# Fitting a nanobody to a Verrucomicrobiaceae TonB-dependent receptor

This site on a TonB-dependent receptor from Verrucomicrobiaceae posed a mixed chemical problem. Aromatic and aliphatic side chains lay among charged ones on strands and loops, so a binder had to cover greasy surface without stranding polar groups. All structures and binding outcomes here were computed by a predictive model, and none was measured experimentally.

Target sequence, possibly a single domain: MAIHKSDIIRAKDSLDVSGKSLSGEKTGAQVLYATAEYVVGSPALALNDVIELADIPAGATVVPELSYVRKSFGDRDVKVSLGDKDANDRFGVVGTMGSGVPEGPHFFGYDGASQATFGYQRSENIPKYAETTRVKATINQLSTSVPAQEKLQFGIAYRVQG

Starting nanobody: QVQLVESGGGSVQAGGSLRLSCAASGVTSPINRQGWFRQAPGKQREFVAAILVVIGLPYYADSVKGRFTITRDNAKNTMYLQMDSLKPEDTAVYYCNARLYDDSGRLVQYWGQGTQVTVSS

Predicted complex (target, then binder):
Amino acid sequence: MAIHKSDIIRAKDSLDVSGKSLSGEKTGAQVLYATAEYVVGSPALALNDVIELADIPAGATVVPELSYVRKSFGDRDVKVSLGDKDANDRFGVVGTMGSGVPEGPHFFGYDGASQATFGYQRSENIPKYAETTRVKATINQLSTSVPAQEKLQFGIAYRVQG
Amino acid sequence: QVQLVESGGGSVQAGGSLRLSCAASGVTSPINRQGWFRQAPGKQREFVAAILVVIGLPYYADSVKGRFTITRDNAKNTMYLQMDSLKPEDTAVYYCNARLYDDSGRLVQYWGQGTQVTVSS
Repeated sequence: MAIHKSDIIRAKDSLDVSGKSLSGEKTGAQVLYATAEYVVGSPALALNDVIELADIPAGATVVPELSYVRKSFGDRDVKVSLGDKDANDRFGVVGTMGSGVPEGPHFFGYDGASQATFGYQRSENIPKYAETTRVKATINQLSTSVPAQEKLQFGIAYRVQG
Repeated sequence: QVQLVESGGGSVQAGGSLRLSCAASGVTSPINRQGWFRQAPGKQREFVAAILVVIGLPYYADSVKGRFTITRDNAKNTMYLQMDSLKPEDTAVYYCNARLYDDSGRLVQYWGQGTQVTVSS
């Protein structure tokens, strides 16, 4: 298992400068996005690998049905779960097989195939985080190797409620 | 109360174009996702196209990629679907859909009444 880092986490972890987060909660009920990009490189992406995506602020709840993954490549299934340190798949698991590029978005709150016409996505077991929490992706299935320089792009939707 | 009103449907020959509009009114919180679904006679409703409004990300069903383009005028809460290179299999009632949080913090969805699109061979 290798642990990869998104552009956001790589920048955050490597900076010596304490960039204080200025976007504290302004209003309740607002949906925000942390958009994170992972570029395949060395080591290559492999089955059971983890990609650390973004830090979600204290007081927030992730919204899986608005959270997604996109691929810069098609024709390859990369099955991805979205979660946190306590559960790899807390926010869902999606397959990413499809044609055309960029391929996706694929939403974590759905069972991967269809939109809300099959029912309302439940938000059970979605924590309101007591502290800043790192959200991660886990590679559950990888049908073939992903070429270097290809990308996985994530949007993590979250709400900060009062 | 939230209302979605579709317009722009009609009949067109194969290879032609139509532009659908969906105007949202009565909205009390930001729309998070707005999109189009369609239903042909005897078939289940299927996804066509949508946009993640907060980040401006459009996306499409494989069957319409390259032929349909979704856009949104955020100031008017109005979404558009440009449908080019229409085929007889695009014949359906097209429904607008929007998702937003209500005052109790639930993510709810609203549907329009539908507009008929008919493509003759």

Numbering runs sequentially along each chain rather than by an antibody scheme. A script chose the changes, all in the nanobody, and each mutant was made from and compared with the current lead, initially the starting design.

## 1. Positions 55, 59 and 99

Together, p.Ile55Pro, p.Tyr59Lys and p.Arg99Glu were predicted to impair binding severely, leaving no reliable pose. In CDR2, Ile55 had rested against target Tyr33 and Tyr68, and Tyr59 against target Pro105 and Phe107. CDR3's Arg99 had no stable partner. Proline constrains the backbone and lysine trades a ring for a charge, so either could have disrupted the packing, but neither was isolated.

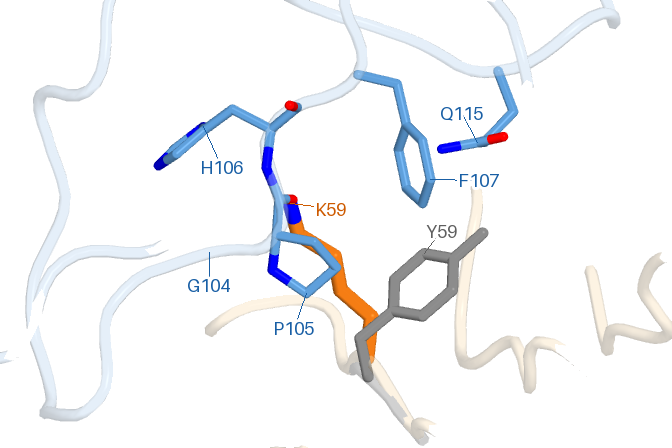
The p.Tyr59Lys change, overlaid on the earlier pose near target Pro105 and Phe107, with the old side chain gray, the new one orange and target residues blue. The close-ups each come from a single predicted structure, whose polar contacts are dashed; the discussion ignores those that don't recur across predictions.

## 2. Position 57

The CDR2 change p.Leu57Phe was predicted to impair binding and was dropped. Leucine had lain against target Tyr68 and Arg70; phenylalanine kept both and also reached target Pro105. The contacts did not explain the setback, though a rigid ring may have fitted less comfortably than leucine.

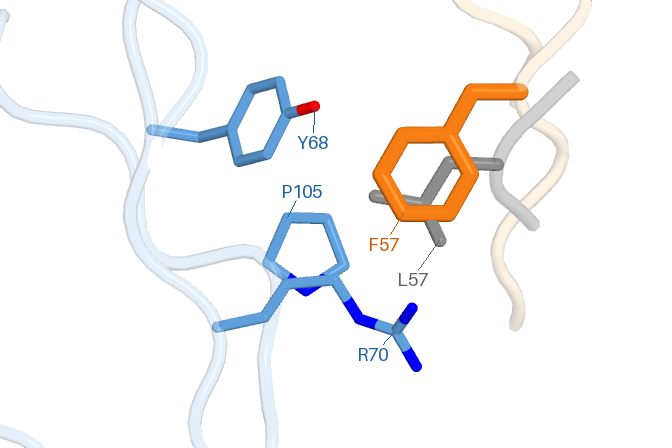
The p.Leu57Phe change with target Tyr68, Arg70 and Pro105.

## 3. Position 32

Predicted binding improved with p.Asn32Leu in CDR1, and this mutant became the current lead. Asparagine had touched target Leu66, whereas leucine met both Leu66 and Val31 of the target, and the pose shifted. Replacing a polar amide with a similarly sized hydrocarbon probably suited these aliphatic neighbours, which offer no side-chain hydrogen bonds.

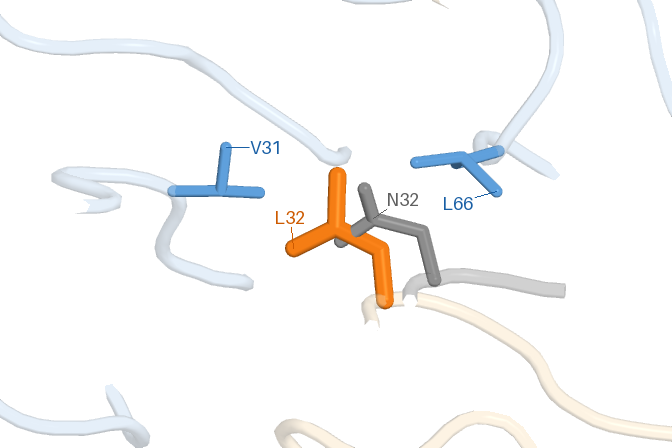
The p.Asn32Leu change beside target Val31 and Leu66.

## 4. Positions 52, 99 and 101

Combining p.Leu52Val, p.Arg99His and p.Tyr101Trp was predicted to impair binding, so the lead stood. The pose moved, and in CDR2 the shorter Val52 kept target Phe107 but exchanged target Tyr68 for Tyr33. In CDR3, His99 lost arginine's faint contact with target Glu65, while Trp101 added target Val63 to tyrosine's partners, Val31 and Arg159. The cost could not be assigned to any one change.

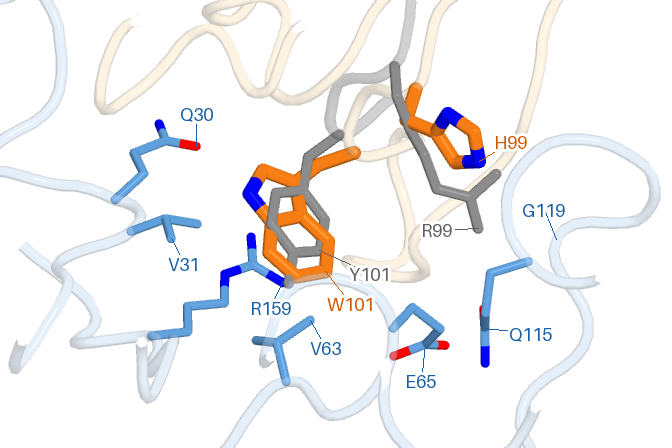
The p.Tyr101Trp and p.Arg99His changes amid target Val31, Val63, Glu65 and Arg159.

## 5. Positions 34, 99 and 103

The trio p.Gln34Met, p.Arg99Glu and p.Asp103Ser was predicted to improve binding, and all three joined Leu32 in the current lead. Neither position 34 in CDR1 nor 103 in CDR3 held a persistent target contact, before or after. Position 99 went from grazing target Glu65 to grazing target Leu66 and Phe118, and framework Phe37 gained packing against target Ala116. The benefit may have been indirect, perhaps through loop conformation, and no single change could be credited.

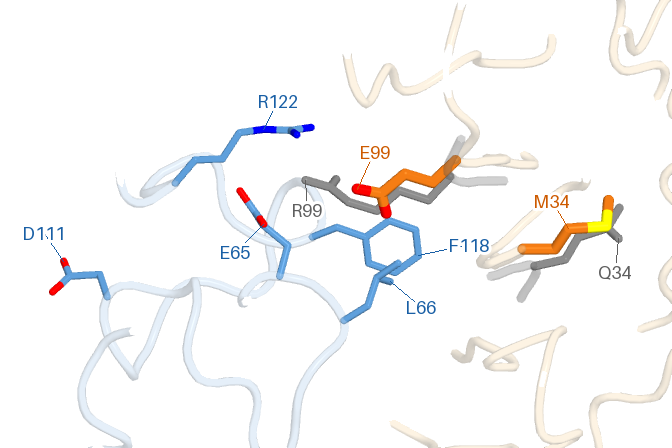
The p.Arg99Glu and p.Gln34Met changes near target Glu65, Leu66 and Phe118.

## 6. Positions 32, 57 and 105

A mutant carrying p.Leu32Phe, p.Leu57Gly and p.Gly105Asn was predicted to impair binding greatly, and it could not be placed confidently. The changes enlarged the side chain facing target Val31 and Leu66, removed the one against target Tyr68 and Arg70, and replaced a CDR3 glycine whose backbone hydrogen-bonded to target Arg159. Any of these could have contributed.

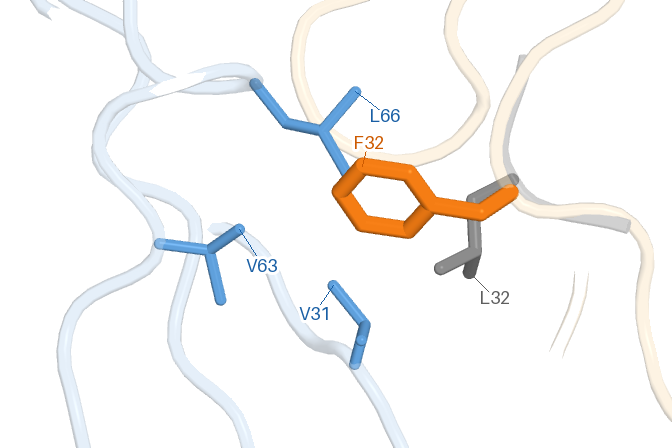
The p.Leu32Phe change, overlaid on the earlier pose, with target Val31, Val63 and Leu66.

## 7. Position 108

With p.Val108Ala in CDR3, predicted binding was essentially unchanged, and the lead kept valine. That side chain had only brushed target Arg122, and alanine found no lasting partner. Framework Phe37 and Phe47 also lost their respective contacts with target Ala116 and Phe118, suggesting that these were individually dispensable.

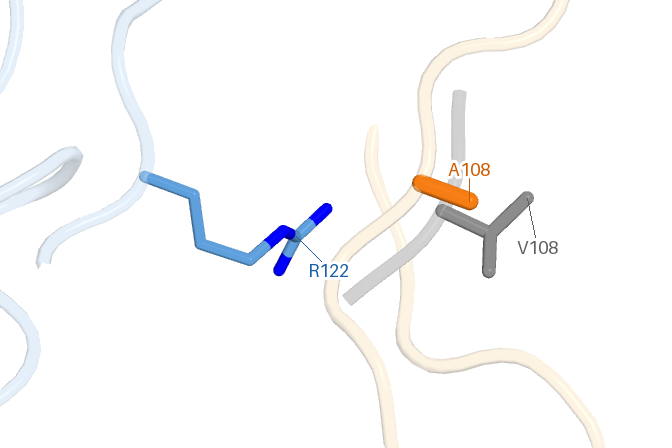
The p.Val108Ala change next to target Arg122.

## 8. Positions 52, 55 and 107

The changes p.Leu52Arg, p.Ile55Thr and p.Leu107Ile were predicted to impair binding sharply, and no dependable pose emerged. Leu52 and Ile55 had shared target Tyr33 and Tyr68, with Leu52 also meeting target Phe107. In CDR3, Leu107 had lain against target Glu65 and made a backbone hydrogen bond to target Arg122. Bringing a charge and a hydroxyl into the aromatic patch was a plausible cause, although the new branching at 107 could also have mattered.

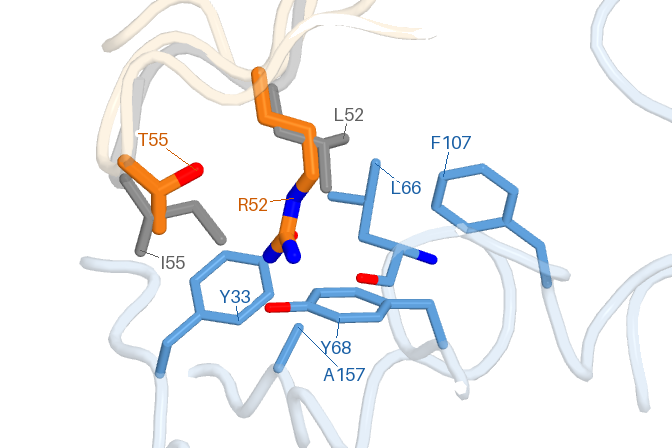
The p.Leu52Arg and p.Ile55Thr changes, overlaid on the earlier pose, with target Tyr33, Tyr68 and Phe107.

## 9. Position 52

The single change p.Leu52Ile left predicted binding about level and was not carried forward. Isoleucine met the same target rings as leucine: Tyr33, Tyr68 and Phe107. Elsewhere, framework Arg45 gained a hydrogen bond to the backbone of target Ala116, and the binder's Leu107 reached target Tyr120, without net benefit. The patch apparently accepted either arrangement of the same hydrocarbon bulk.

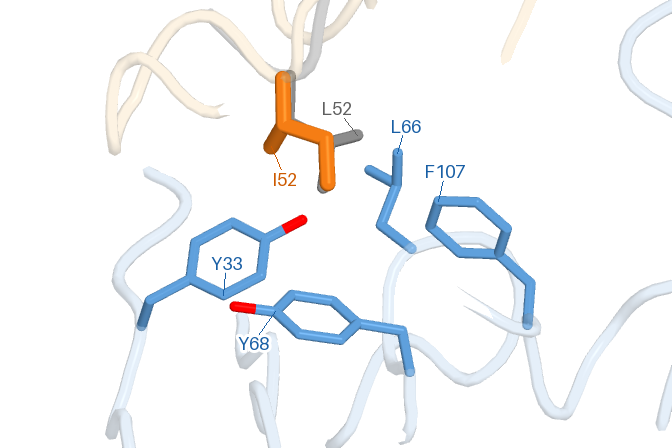
The p.Leu52Ile change among target Tyr33, Tyr68 and Phe107.

## 10. Position 32

On its own, p.Leu32Phe was predicted to impair binding severely, and leucine stayed. Phenylalanine still touched target Val31 and Leu66, and the binder's Glu99 now packed against target Phe118, so the contacts alone did not account for the loss. The ring was perhaps too large or too flat for this spot. This change could have been enough to undermine mutant 6.

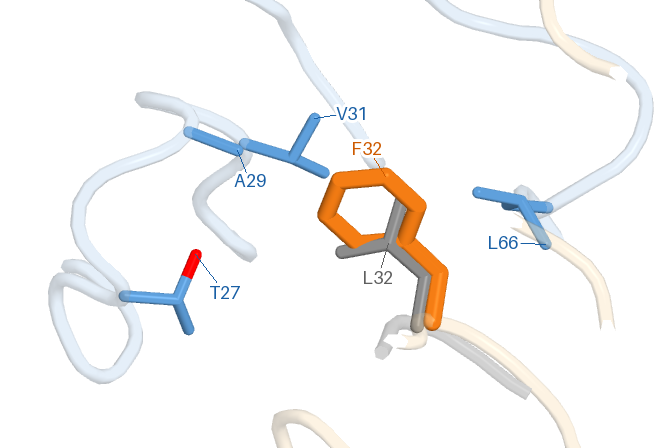
The p.Leu32Phe change with target Thr27, Ala29, Val31 and Leu66.

## 11. Position 33

A large impairment of binding was predicted for p.Arg33Phe in CDR1, with no trustworthy pose. Arginine had hydrogen-bonded to the backbone of target Glu65 while lying against target Leu66 and Phe118. Phenylalanine offers a nonpolar surface but no side-chain donor, so it probably could not fill both roles.

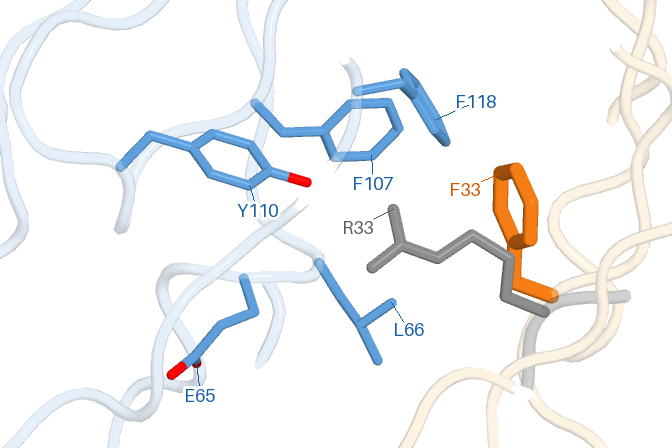
The p.Arg33Phe change near target Glu65, Leu66 and Phe118.

## 12. Positions 32, 52 and 59

Introducing p.Leu32Trp, p.Leu52Asn and p.Tyr59Phe was predicted to impair binding heavily, and the pose became uncertain. Tryptophan put a still larger ring where leucine had met target Val31 and Leu66, and asparagine made the partner of target Tyr33, Tyr68 and Phe107 polar. Both seemed likelier causes than removing a hydroxyl from the ring facing target Pro105 and Phe107, though the effects were not separated.

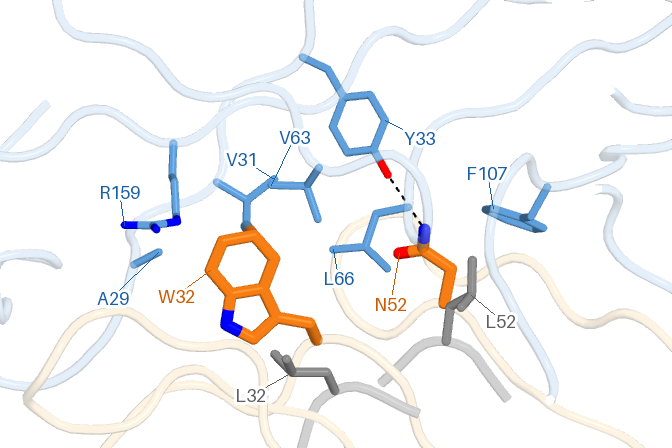
The p.Leu32Trp and p.Leu52Asn changes with target Val31, Tyr33, Leu66 and Phe107.

## 13. Position 59

Binding was predicted to hold roughly steady with p.Tyr59Trp, so tyrosine remained. Tryptophan preserved the contacts with target Pro105 and Phe107 and extended to target Phe118. Framework Phe47 also reached target Val101, and the binder's Asp62 formed a backbone-to-backbone hydrogen bond with target Gly100. There seemed to be room for a larger ring, but no clear reward.

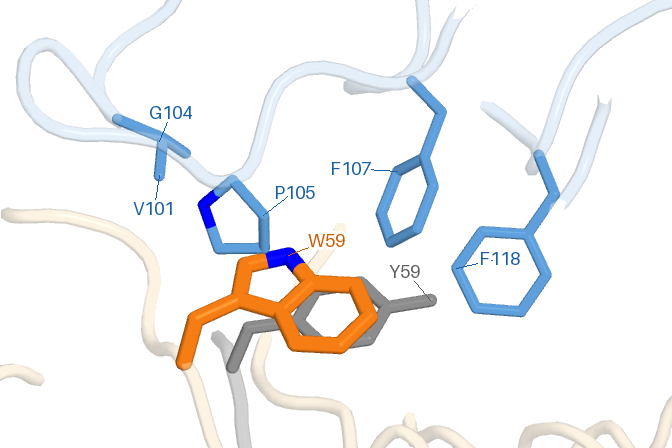
The p.Tyr59Trp change with target Pro105, Phe107 and Phe118.

## 14. Position 33

The p.Arg33Asn mutant was predicted to impair binding and was set aside. Asparagine retained target Phe118 but lost both target Leu66 and the hydrogen bond to the target's Glu65 backbone. Its amide can donate hydrogen bonds but was probably too short to reach. Taken with the phenylalanine result, this suggested a need for both length and a polar tip.

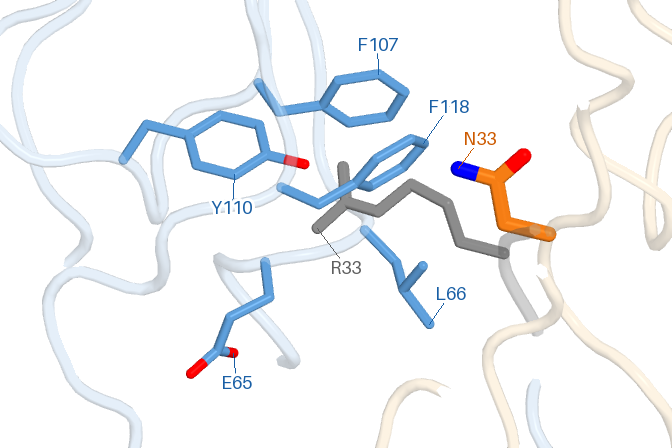
The p.Arg33Asn change beside target Glu65, Leu66 and Phe118.

## 15. Position 30

Little difference in predicted binding followed p.Pro30Thr in CDR1, and the lead was unchanged. Proline had made no consistent target contact, while threonine touched target Ala29. This small, apparently peripheral contact seemed to add little.

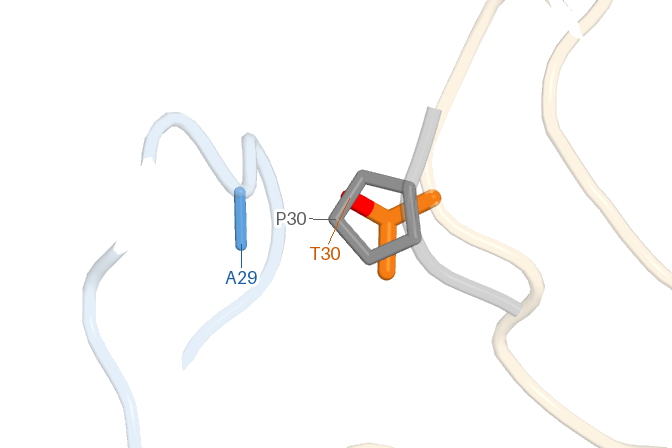
The p.Pro30Thr change next to target Ala29.

## 16. Positions 32, 55 and 105

Jointly, p.Leu32Ile, p.Ile55Thr and p.Gly105Arg were predicted to impair binding drastically, with no convincing pose. Isoleucine altered the branching against target Val31 and Leu66, and threonine offered less hydrocarbon to target Tyr33 and Tyr68. Arginine placed a positive charge where glycine's backbone had bonded to target Arg159, inviting repulsion. These remained possibilities, since none of the three was tried alone.

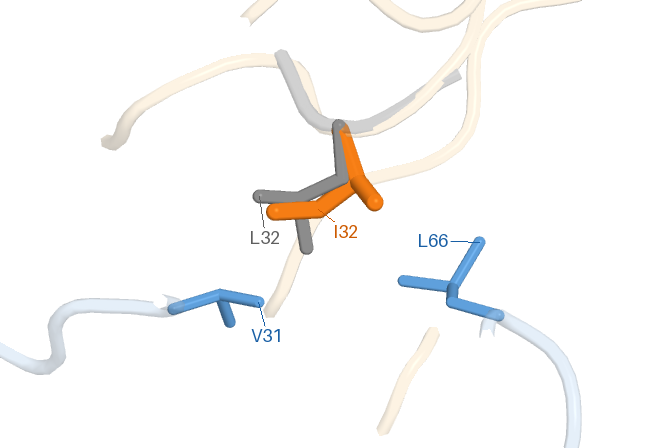
The p.Leu32Ile change, overlaid on the earlier pose, with target Val31 and Leu66.

## 17. Positions 32, 33 and 107

The combination of p.Leu32Pro, p.Arg33Trp and p.Leu107Val was predicted to impair binding profoundly and gave no settled pose. Proline replaced the leucine against target Val31 and Leu66, tryptophan displaced the arginine bonded to the target's Glu65 backbone, and valine shortened the side chain against target Glu65. The result fitted the earlier sensitivity of positions 32 and 33 without singling out either.

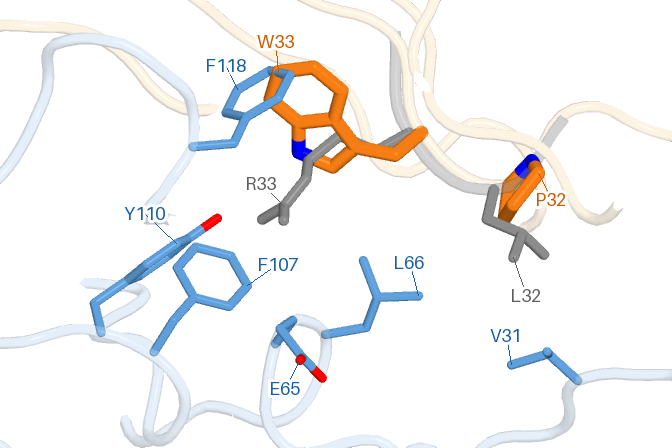
The p.Arg33Trp and p.Leu32Pro changes, overlaid on the earlier pose, with target Val31, Glu65, Leu66 and Phe118.

## The final design and what the target favors

The best design was mutant 5, carrying p.Asn32Leu, p.Gln34Met, p.Arg99Glu and p.Asp103Ser. It was predicted to bind far better than the starting nanobody, with a confidently modelled interface.

Final nanobody: QVQLVESGGGSVQAGGSLRLSCAASGVTSPILRMGWFRQAPGKQREFVAAILVVIGLPYYADSVKGRFTITRDNAKNTMYLQMDSLKPEDTAVYYCNAELYDSSGRLVQYWGQGTQVTVSS

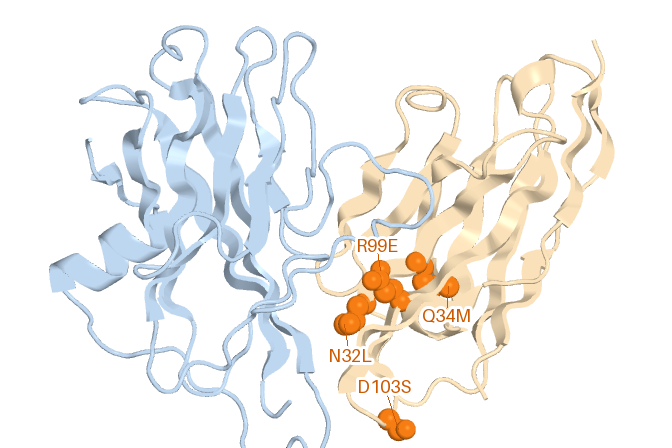
The final complex, with the target pale blue, the binder pale orange and side chains that differ from the start shown as orange spheres.

The clearest predicted preferences lay in CDR1: leucine at 32 against target Val31 and Leu66, and arginine at 33, long enough to pack against target Leu66 and Phe118 while hydrogen-bonding to the Glu65 backbone.

In CDR2, the predictions favored aliphatic side chains at 52, 54, 55 and 57 over the patch formed by target Tyr33, Tyr68, Arg70 and Phe107, although Val54 was never varied. Leucine or isoleucine served at 52, and tyrosine or tryptophan at 59 against target Pro105 and Phe107.

In CDR3, Tyr101 covered target Val31 and Arg159, while the backbones of Gly105 and Leu107 bonded to target Arg159 and Arg122, respectively. The binder's Phe37, Phe47, Ala50, Asn97 and Gln109 surrounded target Phe118. None of these binder residues was changed alone, and Met34, Glu99 and Ser103 were supported only as a set.

The predictions argued against phenylalanine at 32 or 57 and against replacing Arg33 with a ring or a short amide. More tentatively, they disfavored polar residues at 52 and 55 and side chains at 105. Extra contacts alone were a poor guide to predicted binding, which appeared to depend more on matching each side chain's size and polarity to its target neighbours.